Student: The target is a DUF5946 family protein from Paracoccus, possibly just one domain of it: MELHRRDLEAATTPRYAAVDCFCRRGAAGIGGARHDVSGPHNRECPLCGASDVGGLDGCRELFGALAEKEFSDASYFAFHRLTVDAYCLQHPEIYMISSKSAAAHLAAMCWSMEQGLTCNLHPRLKAFFDGPRKFARVQPPKPLHRGGFTISDMVLADTLDEYEAHSWTWARSAWGAWKDHWGLARQWVSEACGI

The starting binder is a nanobody: QVQLVESGGGSVQAGGSLRLSCAASGSSISNYPMGWYRQAPGKQRELVAAISTDGKTYYADFVKGRFTISRDNAKNTVYLQMNSLKPEDTAVYYCKAKDASKRTVLGGDYYWGQGTQVTVSS

In silico complex, binder last:
Amino acid sequence: MELHRRDLEAATTPRYAAVDCFCRRGAAGIGGARHDVSGPHNRECPLCGASDVGGLDGCRELFGALAEKEFSDASYFAFHRLTVDAYCLQHPEIYMISSKSAAAHLAAMCWSMEQGLTCNLHPRLKAFFDGPRKFARVQPPKPLHRGGFTISDMVLADTLDEYEAHSWTWARSAWGAWKDHWGLARQWVSEACGI
Amino acid sequence: QVQLVESGGGSVQAGGSLRLSCAASGSSISNYPMGWYRQAPGKQRELVAAISTDGKTYYADFVKGRFTISRDNAKNTVYLQMNSLKPEDTAVYYCKAKDASKRTVLGGDYYWGQGTQVTVSS
């Protein structure tokens, strides 16, 4: 693991491969700035429009904090597919930079919205996107037009039930912004999974 | 530290309007993201609308188009204008504030009001 500390284990089966279903873990150590600041973090994220986050760097720090909670608590990790795909769909310049990564996030979100939430990426989707198939390039929605619910709205959740409800709302909001690509995402899911 | 008091609830016939107010005291809400939630008997509390410190808004799908959240930082108050009310909107409505100075998802200080009843009859 890159992390602040890690190396890749060599000849063993990579146990973190399922974790690789997300676009990269947020880089630890970006500043470690524990924001404790009133007022100075009112800049919005220039990609997703999240309010009160301190720009893109602050937005990424919040996503890192959310991911840390999810990985430390299985009850919260249950919603990881929704939160990771919603964030990535709202930040495609960072997390959907190849045609394959974009197709994978769109298909994964399509699965969650139309077939149901799973803890990990569906095995057939994973195999499909790990294979040699090439994927058409997709144009993301413009910055700030990627869904009205953002990570900054997640900060209002303070219980697991609220976290669940907010995660679904976030995912629907992000997915809705990609509606021009719903047909293509459905086609990929159908091709991968025979549905 | 922050105390929130909701008002403006009551009974109204379907199609009517109500304006809820959430008055804050103890600290300025200028740095607090705010939300309105509702809870009907036997149901989970659910987000209705949210507003950022700089006025950006979010609305749940079930209320979009009928309700408007706004804030007046000079009066230390958040409002929910509720139009075209339906019987399904009957619930206790709660105002919530998060101290954004600690920019955390989960944890930190949350403040709730005690709620105001909204009853919409057919």

Where do they meet?

Tutor: The nanobody's three CDR loops and some framework residues face target loops around His41 and Asp52, a helix bearing Leu66 and Lys69, and the stretch from Gly148 to Thr169. Numbering is sequential along each chain, not an antibody scheme. All structures and outcomes here are computed predictions, not measurements.

Student: What does swapping the binder's serine 101 to arginine, in CDR3, do?

Tutor: This candidate is predicted to bind more tightly and becomes the working design. Serine has no lasting contact, whereas the longer arginine reaches the target's His41. The binder's Asn31 also gains a hydrogen bond to that histidine, which may contribute.

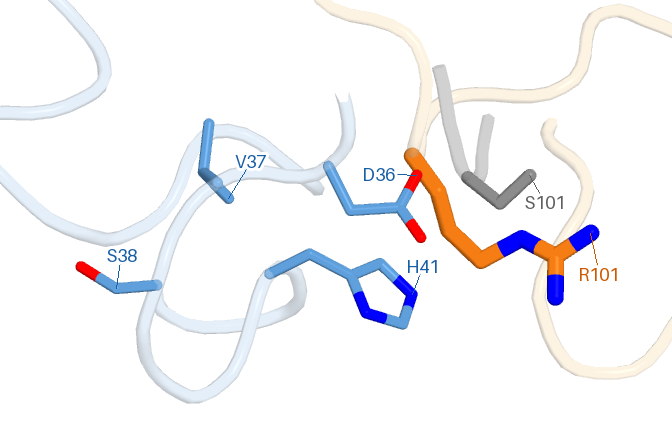
Serine 101 to arginine near the target's Val37 and His41, with the old side chain gray, the new one orange and target residues blue. Each close-up shows one of several predicted models, with close polar atoms joined by dashes; the text counts only contacts that most of the models share.

Student: And asparagine 31 to glutamine, in CDR1?

Tutor: The prediction is much weaker binding, with no reliable placement of the nanobody. Asn31 rests against the target's His41 and hydrogen-bonds to it. Glutamine has the same amide but may carry it too far out.

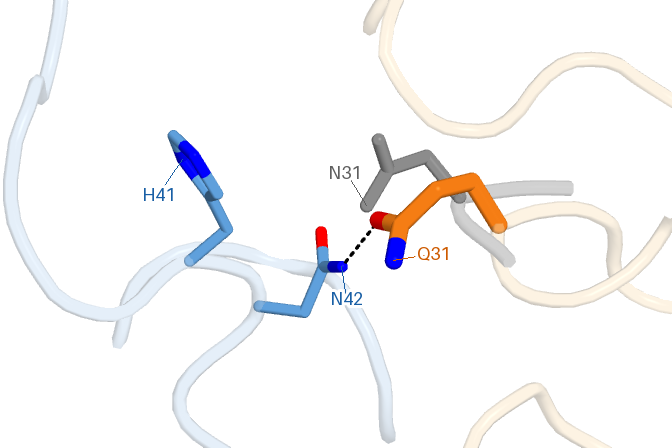
Asparagine 31 to glutamine, beside the target's His41 and Asn42.

Student: What about lysine 102 to alanine, in CDR3?

Tutor: It is predicted to bind more weakly. Lysine only grazes the target's Asp36, and alanine makes no stable contact. Losing a positive charge near that aspartate could matter, as could the binder's Asn31 fitting less closely against His41.

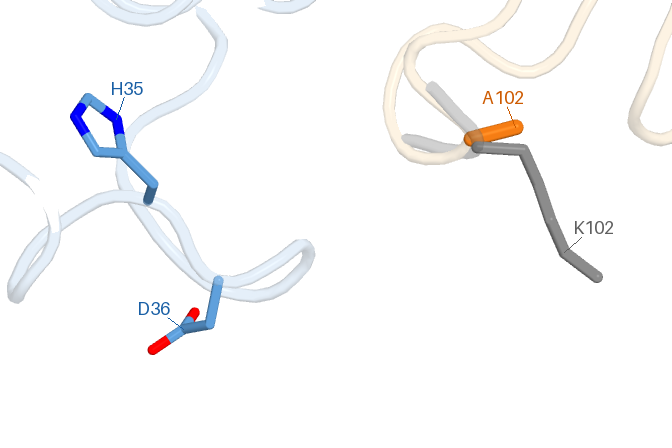
Lysine 102 to alanine, near the target's His35 and Asp36.

Student: Further along CDR3, how does leucine 106 to methionine fare?

Tutor: Tighter binding is predicted, so Met106 joins Arg101 in the working design. Both side chains lie against the target's Lys69, Tyr76 and Asp158, but methionine touches Thr159 in place of Tyr163. Its flexible, unbranched chain may follow this surface better.

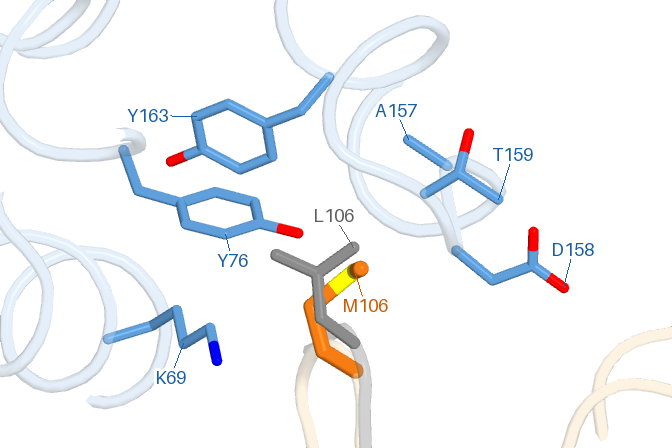
Leucine 106 to methionine, among the target's Lys69, Tyr76, Asp158, Thr159 and Tyr163.

Student: Suppose we take arginine 101 to threonine.

Tutor: That candidate is expected to bind far more weakly. Threonine, like the original serine, makes no persistent contact, and the hydrogen bond from the binder's Asn31 to the target's His41 disappears. Reaching that histidine seems to take a long side chain.

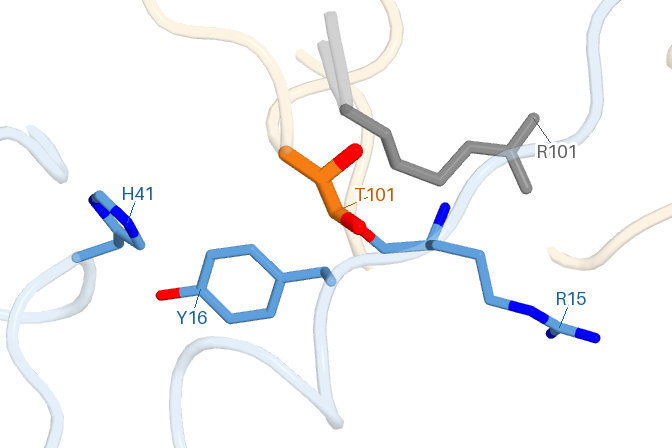
Arginine 101 to threonine, with the target's Arg15, Tyr16 and His41.

Student: What happens with arginine 103 to tyrosine, also in CDR3?

Tutor: Predicted binding is much weaker, and the complex has no trustworthy arrangement. Arg103 lies against the target's Val53 and hydrogen-bonds to its backbone. A rigid, neutral ring probably cannot reproduce that reach and bonding.

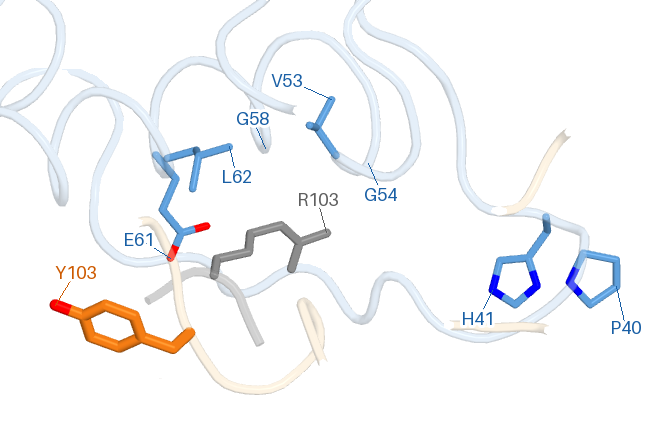
Arginine 103 to tyrosine, near the target's His41, Val53 and Glu61.

Student: In CDR2, what about serine 52 to valine?

Tutor: It is predicted to bind much more weakly, with the docking left uncertain. The binder's serine only brushes the target's Ser51 and Asp52, which hardly explains so large an effect. A branched, nonpolar group might crowd this polar spot.

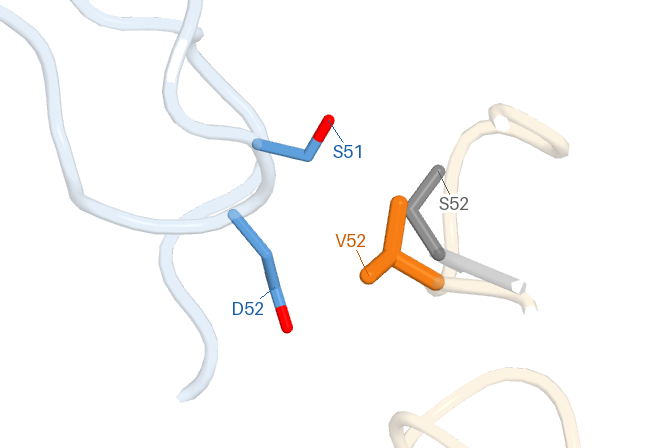
Serine 52 to valine, facing the target's Ser51 and Asp52.

Student: And its neighbor, threonine 53 to isoleucine?

Tutor: Binding comes out far weaker in the prediction. Thr53 hydrogen-bonds to the target's Asp52 through both backbone and side chain. Isoleucine touches Asp52 and His41 but loses that bonding, suggesting that nonpolar contact is a poor replacement for the hydroxyl.

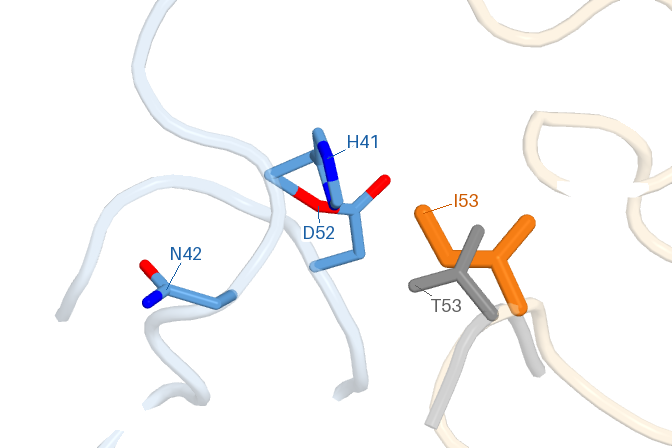
Threonine 53 to isoleucine, beside the target's His41 and Asp52.

Student: How about threonine 53 to lysine?

Tutor: This too is predicted to bind far more weakly. A positive charge might seem suited to the target's Asp52, but lysine merely leans on it, with no salt bridge or hydrogen bond. Both swaps point to a need for a short, well-placed hydrogen-bond donor.

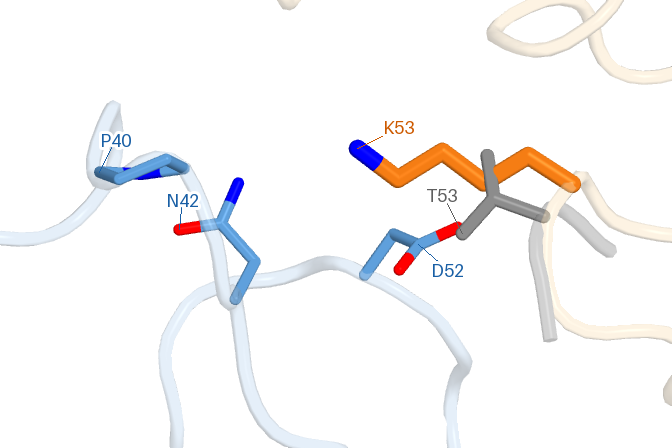
Threonine 53 to lysine, near the target's Pro40, Asn42 and Asp52.

Student: Back in CDR3, what does alanine 100 to phenylalanine do?

Tutor: It greatly weakens predicted binding. Alanine nestles against the target's His41 and Asp52. The ring keeps Asp52 and reaches Ser152 and Val155, but it loses His41, as does the binder's Arg101, and Asn31 loses its hydrogen bond there. The bulk probably displaces its neighbors.

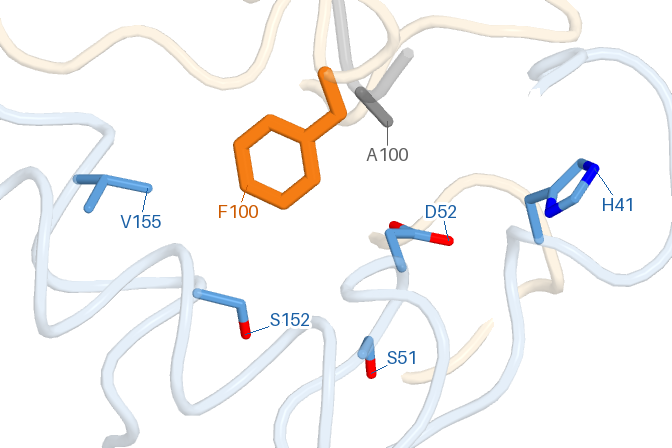
Alanine 100 to phenylalanine, among the target's His41, Asp52, Ser152 and Val155.

Student: And lysine 96 to glycine, at the base of CDR3?

Tutor: The candidate is predicted to bind much more weakly and finds no dependable binding position. Lys96 forms salt bridges with the target's Asp158 and Glu162 and hydrogen-bonds to the Leu156 backbone. Glycine has no side chain to offer this acidic patch, and may also loosen the loop.

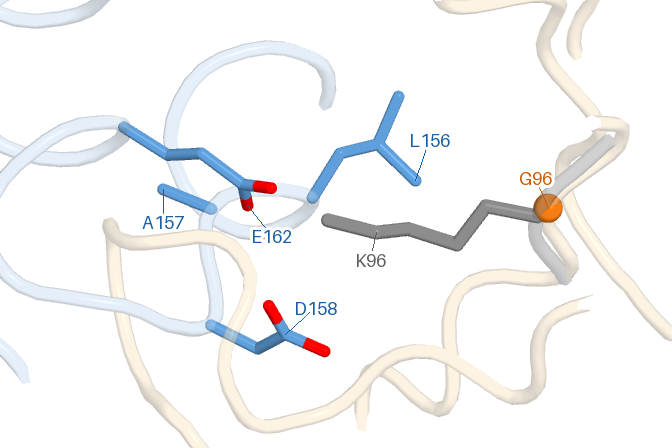
Lysine 96 to glycine, laid onto the earlier design's pose, with the target's Leu156, Asp158 and Glu162.

Student: What about arginine 103 to glutamine?

Tutor: Much weaker binding is expected, and the modelled placement is doubtful. Glutamine can donate hydrogen bonds, but it is shorter than arginine and uncharged. Taken with tyrosine, this suggests that arginine's length and charged tip suit the area around the target's Val53.

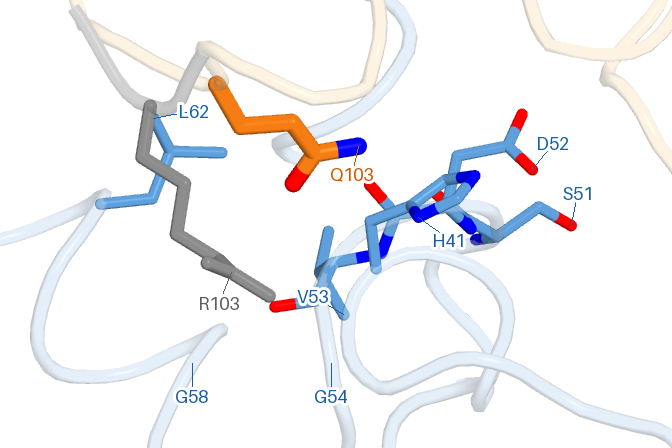
Arginine 103 to glutamine, laid onto the earlier design's pose, near the target's Asp52, Val53 and Leu62.

Student: How does tyrosine 110 to isoleucine, late in CDR3, turn out?

Tutor: It is predicted to bind far more weakly. Tyrosine lies along the target's Leu156, Ala157 and Asp158 and hydrogen-bonds to the backbone of Val155 and Ala157. Isoleucine keeps only the Asp158 contact, so both ring and hydroxyl probably matter.

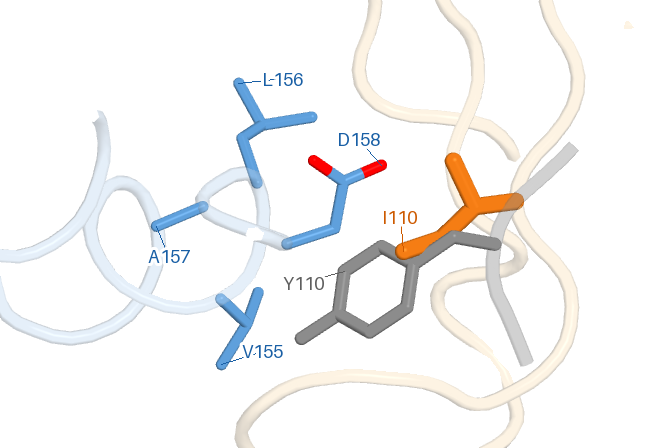
Tyrosine 110 to isoleucine, alongside the target's Val155 to Asp158.

Student: What if we swap lysine 96 to arginine?

Tutor: Predicted binding is far weaker. Arginine keeps the bonds to the target's Leu156, Asp158 and Glu162, so those contacts don't explain it. Elsewhere, the binder's Asn31 and Arg101 lose interactions with His41, and Ala100 leaves Asp52. Perhaps the larger tip shifts the whole fit.

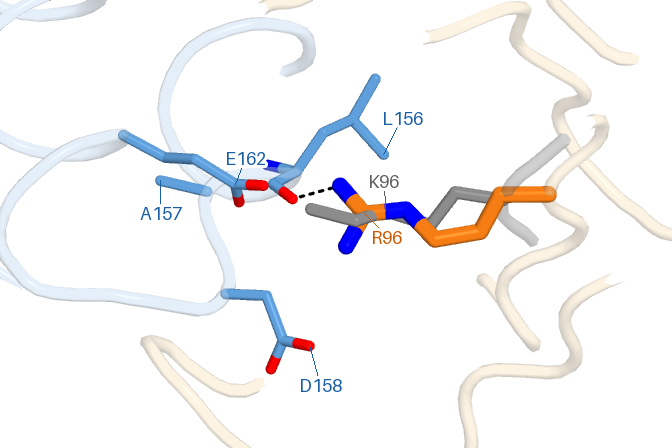
Lysine 96 to arginine, facing the target's Leu156, Asp158 and Glu162.

Student: And valine 105 to leucine, in the middle of CDR3?

Tutor: This one is computed to bind much more weakly. Valine sits against the target's Ala65 and Leu66, while leucine keeps Leu66 and trades Ala65 for Val155. Both are hydrophobic, so shape may be responsible, though this small change in contacts leaves the size of the effect unexplained.

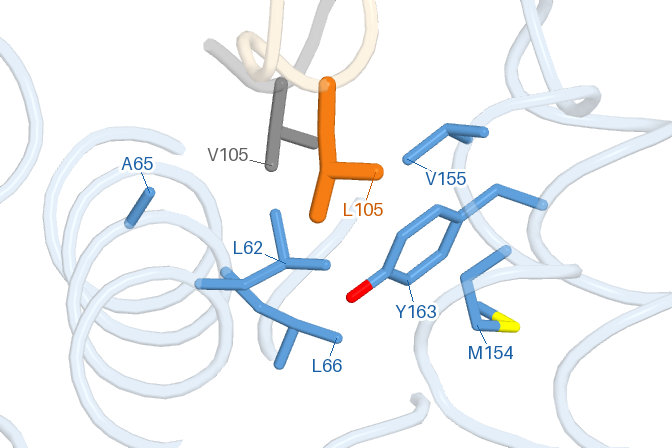
Valine 105 to leucine, among the target's Ala65, Leu66 and Val155.

Student: In CDR2, what does lysine 56 to leucine give?

Tutor: Far weaker predicted binding, with no convincing model of the complex. Lys56 hydrogen-bonds to the backbone of the target's Gly49. Leucine's side chain cannot do that, so an anchor on this loop is probably lost.

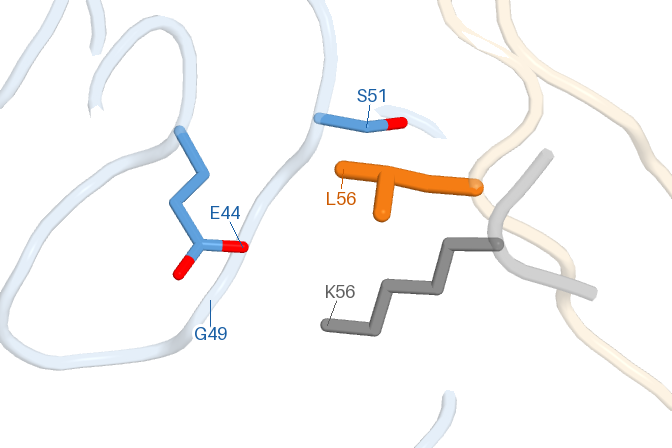
Lysine 56 to leucine, near the target's Glu44, Gly49 and Ser51.

Student: What about methionine 106 to tyrosine?

Tutor: It is predicted to bind much more weakly, and its orientation is uncertain. The space beside the target's Lys69, Tyr76 and Asp158 accepts leucine or methionine, but may be too confined for a stiff aromatic ring.

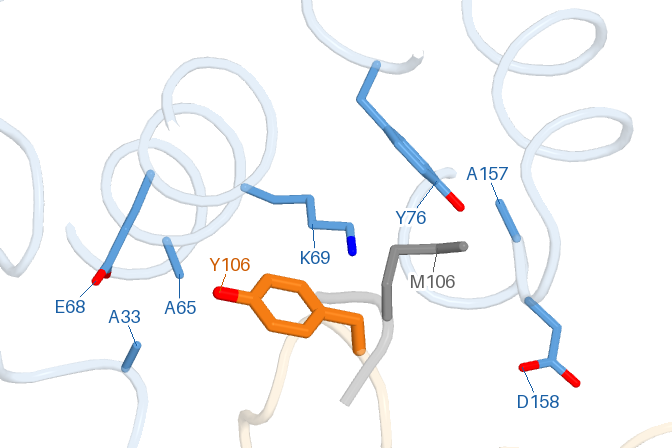
Methionine 106 to tyrosine, with the target's Lys69, Tyr76 and Asp158.

Student: And proline 33 to lysine, in CDR1?

Tutor: This candidate is predicted to bind much more tightly and becomes the working design. Proline only skims the target's Asp52 and Leu156. Lysine runs along Leu156, hydrogen-bonds to Ser152 and forms a salt bridge with Asp153, which likely explains the gain. The binder's Asn31 loses its hydrogen bond to His41, so that bond is evidently not indispensable.

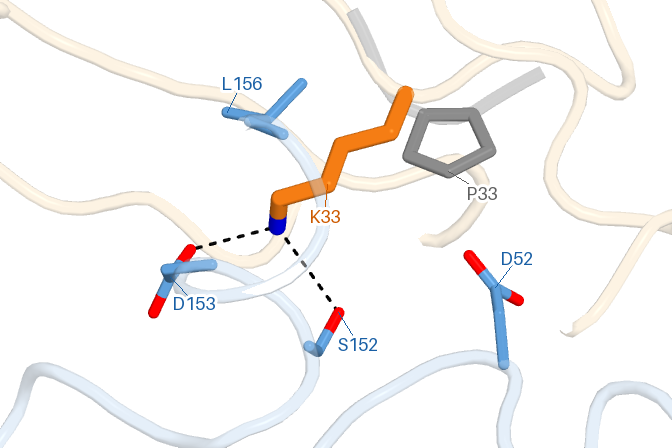
Proline 33 to lysine, with the target's Asp52, Ser152, Asp153 and Leu156.

Student: Which design comes out best overall?

Tutor: The one combining serine 101 to arginine, leucine 106 to methionine and proline 33 to lysine. It has a confidently modelled interface and is predicted to bind far more tightly than the starting nanobody: QVQLVESGGGSVQAGGSLRLSCAASGSSISNYKMGWYRQAPGKQRELVAAISTDGKTYYADFVKGRFTISRDNAKNTVYLQMNSLKPEDTAVYYCKAKDARKRTVMGGDYYWGQGTQVTVSS

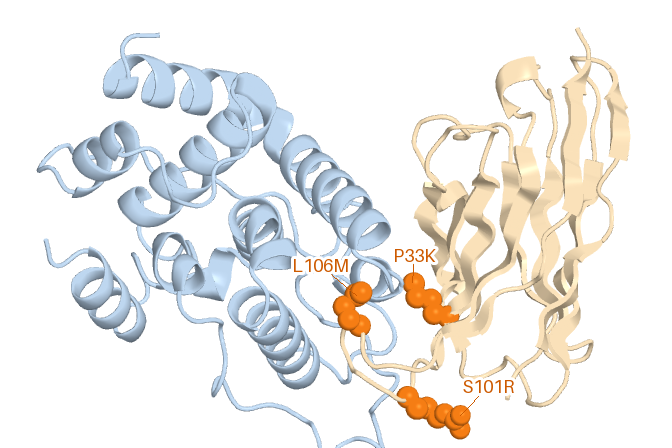
The whole final complex, with the target pale blue, the binder pale orange and side chains that differ from the start as orange spheres.

Student: So what does this target want from a binder?

Tutor: The predictions favor lysines facing its acidic residues: the binder's Lys33 at Asp153, and Lys96 at Asp158 and Glu162. They also favor hydrogen-bond donors that reach its loops, with Thr53 at Asp52, Lys56 at the Gly49 backbone and Tyr110 at the Val155 and Ala157 backbone. Long, positive side chains do best at binder positions 101 to 103, and asparagine beats glutamine at 31.

Elsewhere they favor a close fit: small Ser52 and Ala100 near the target's Asp52, compact Val105 against Ala65 and Leu66, and flexible Met106 beside Lys69 and Tyr76. The framework's Tyr37, Leu47 and Trp112 also touch the target, but remain untested.

They argue against aromatic rings at binder positions 100, 103 and 106, and against replacing hydrogen-bonding side chains with nonpolar ones. Similar chemistry is no guarantee either, since arginine at 96 and leucine at 105 are both predicted to weaken binding greatly.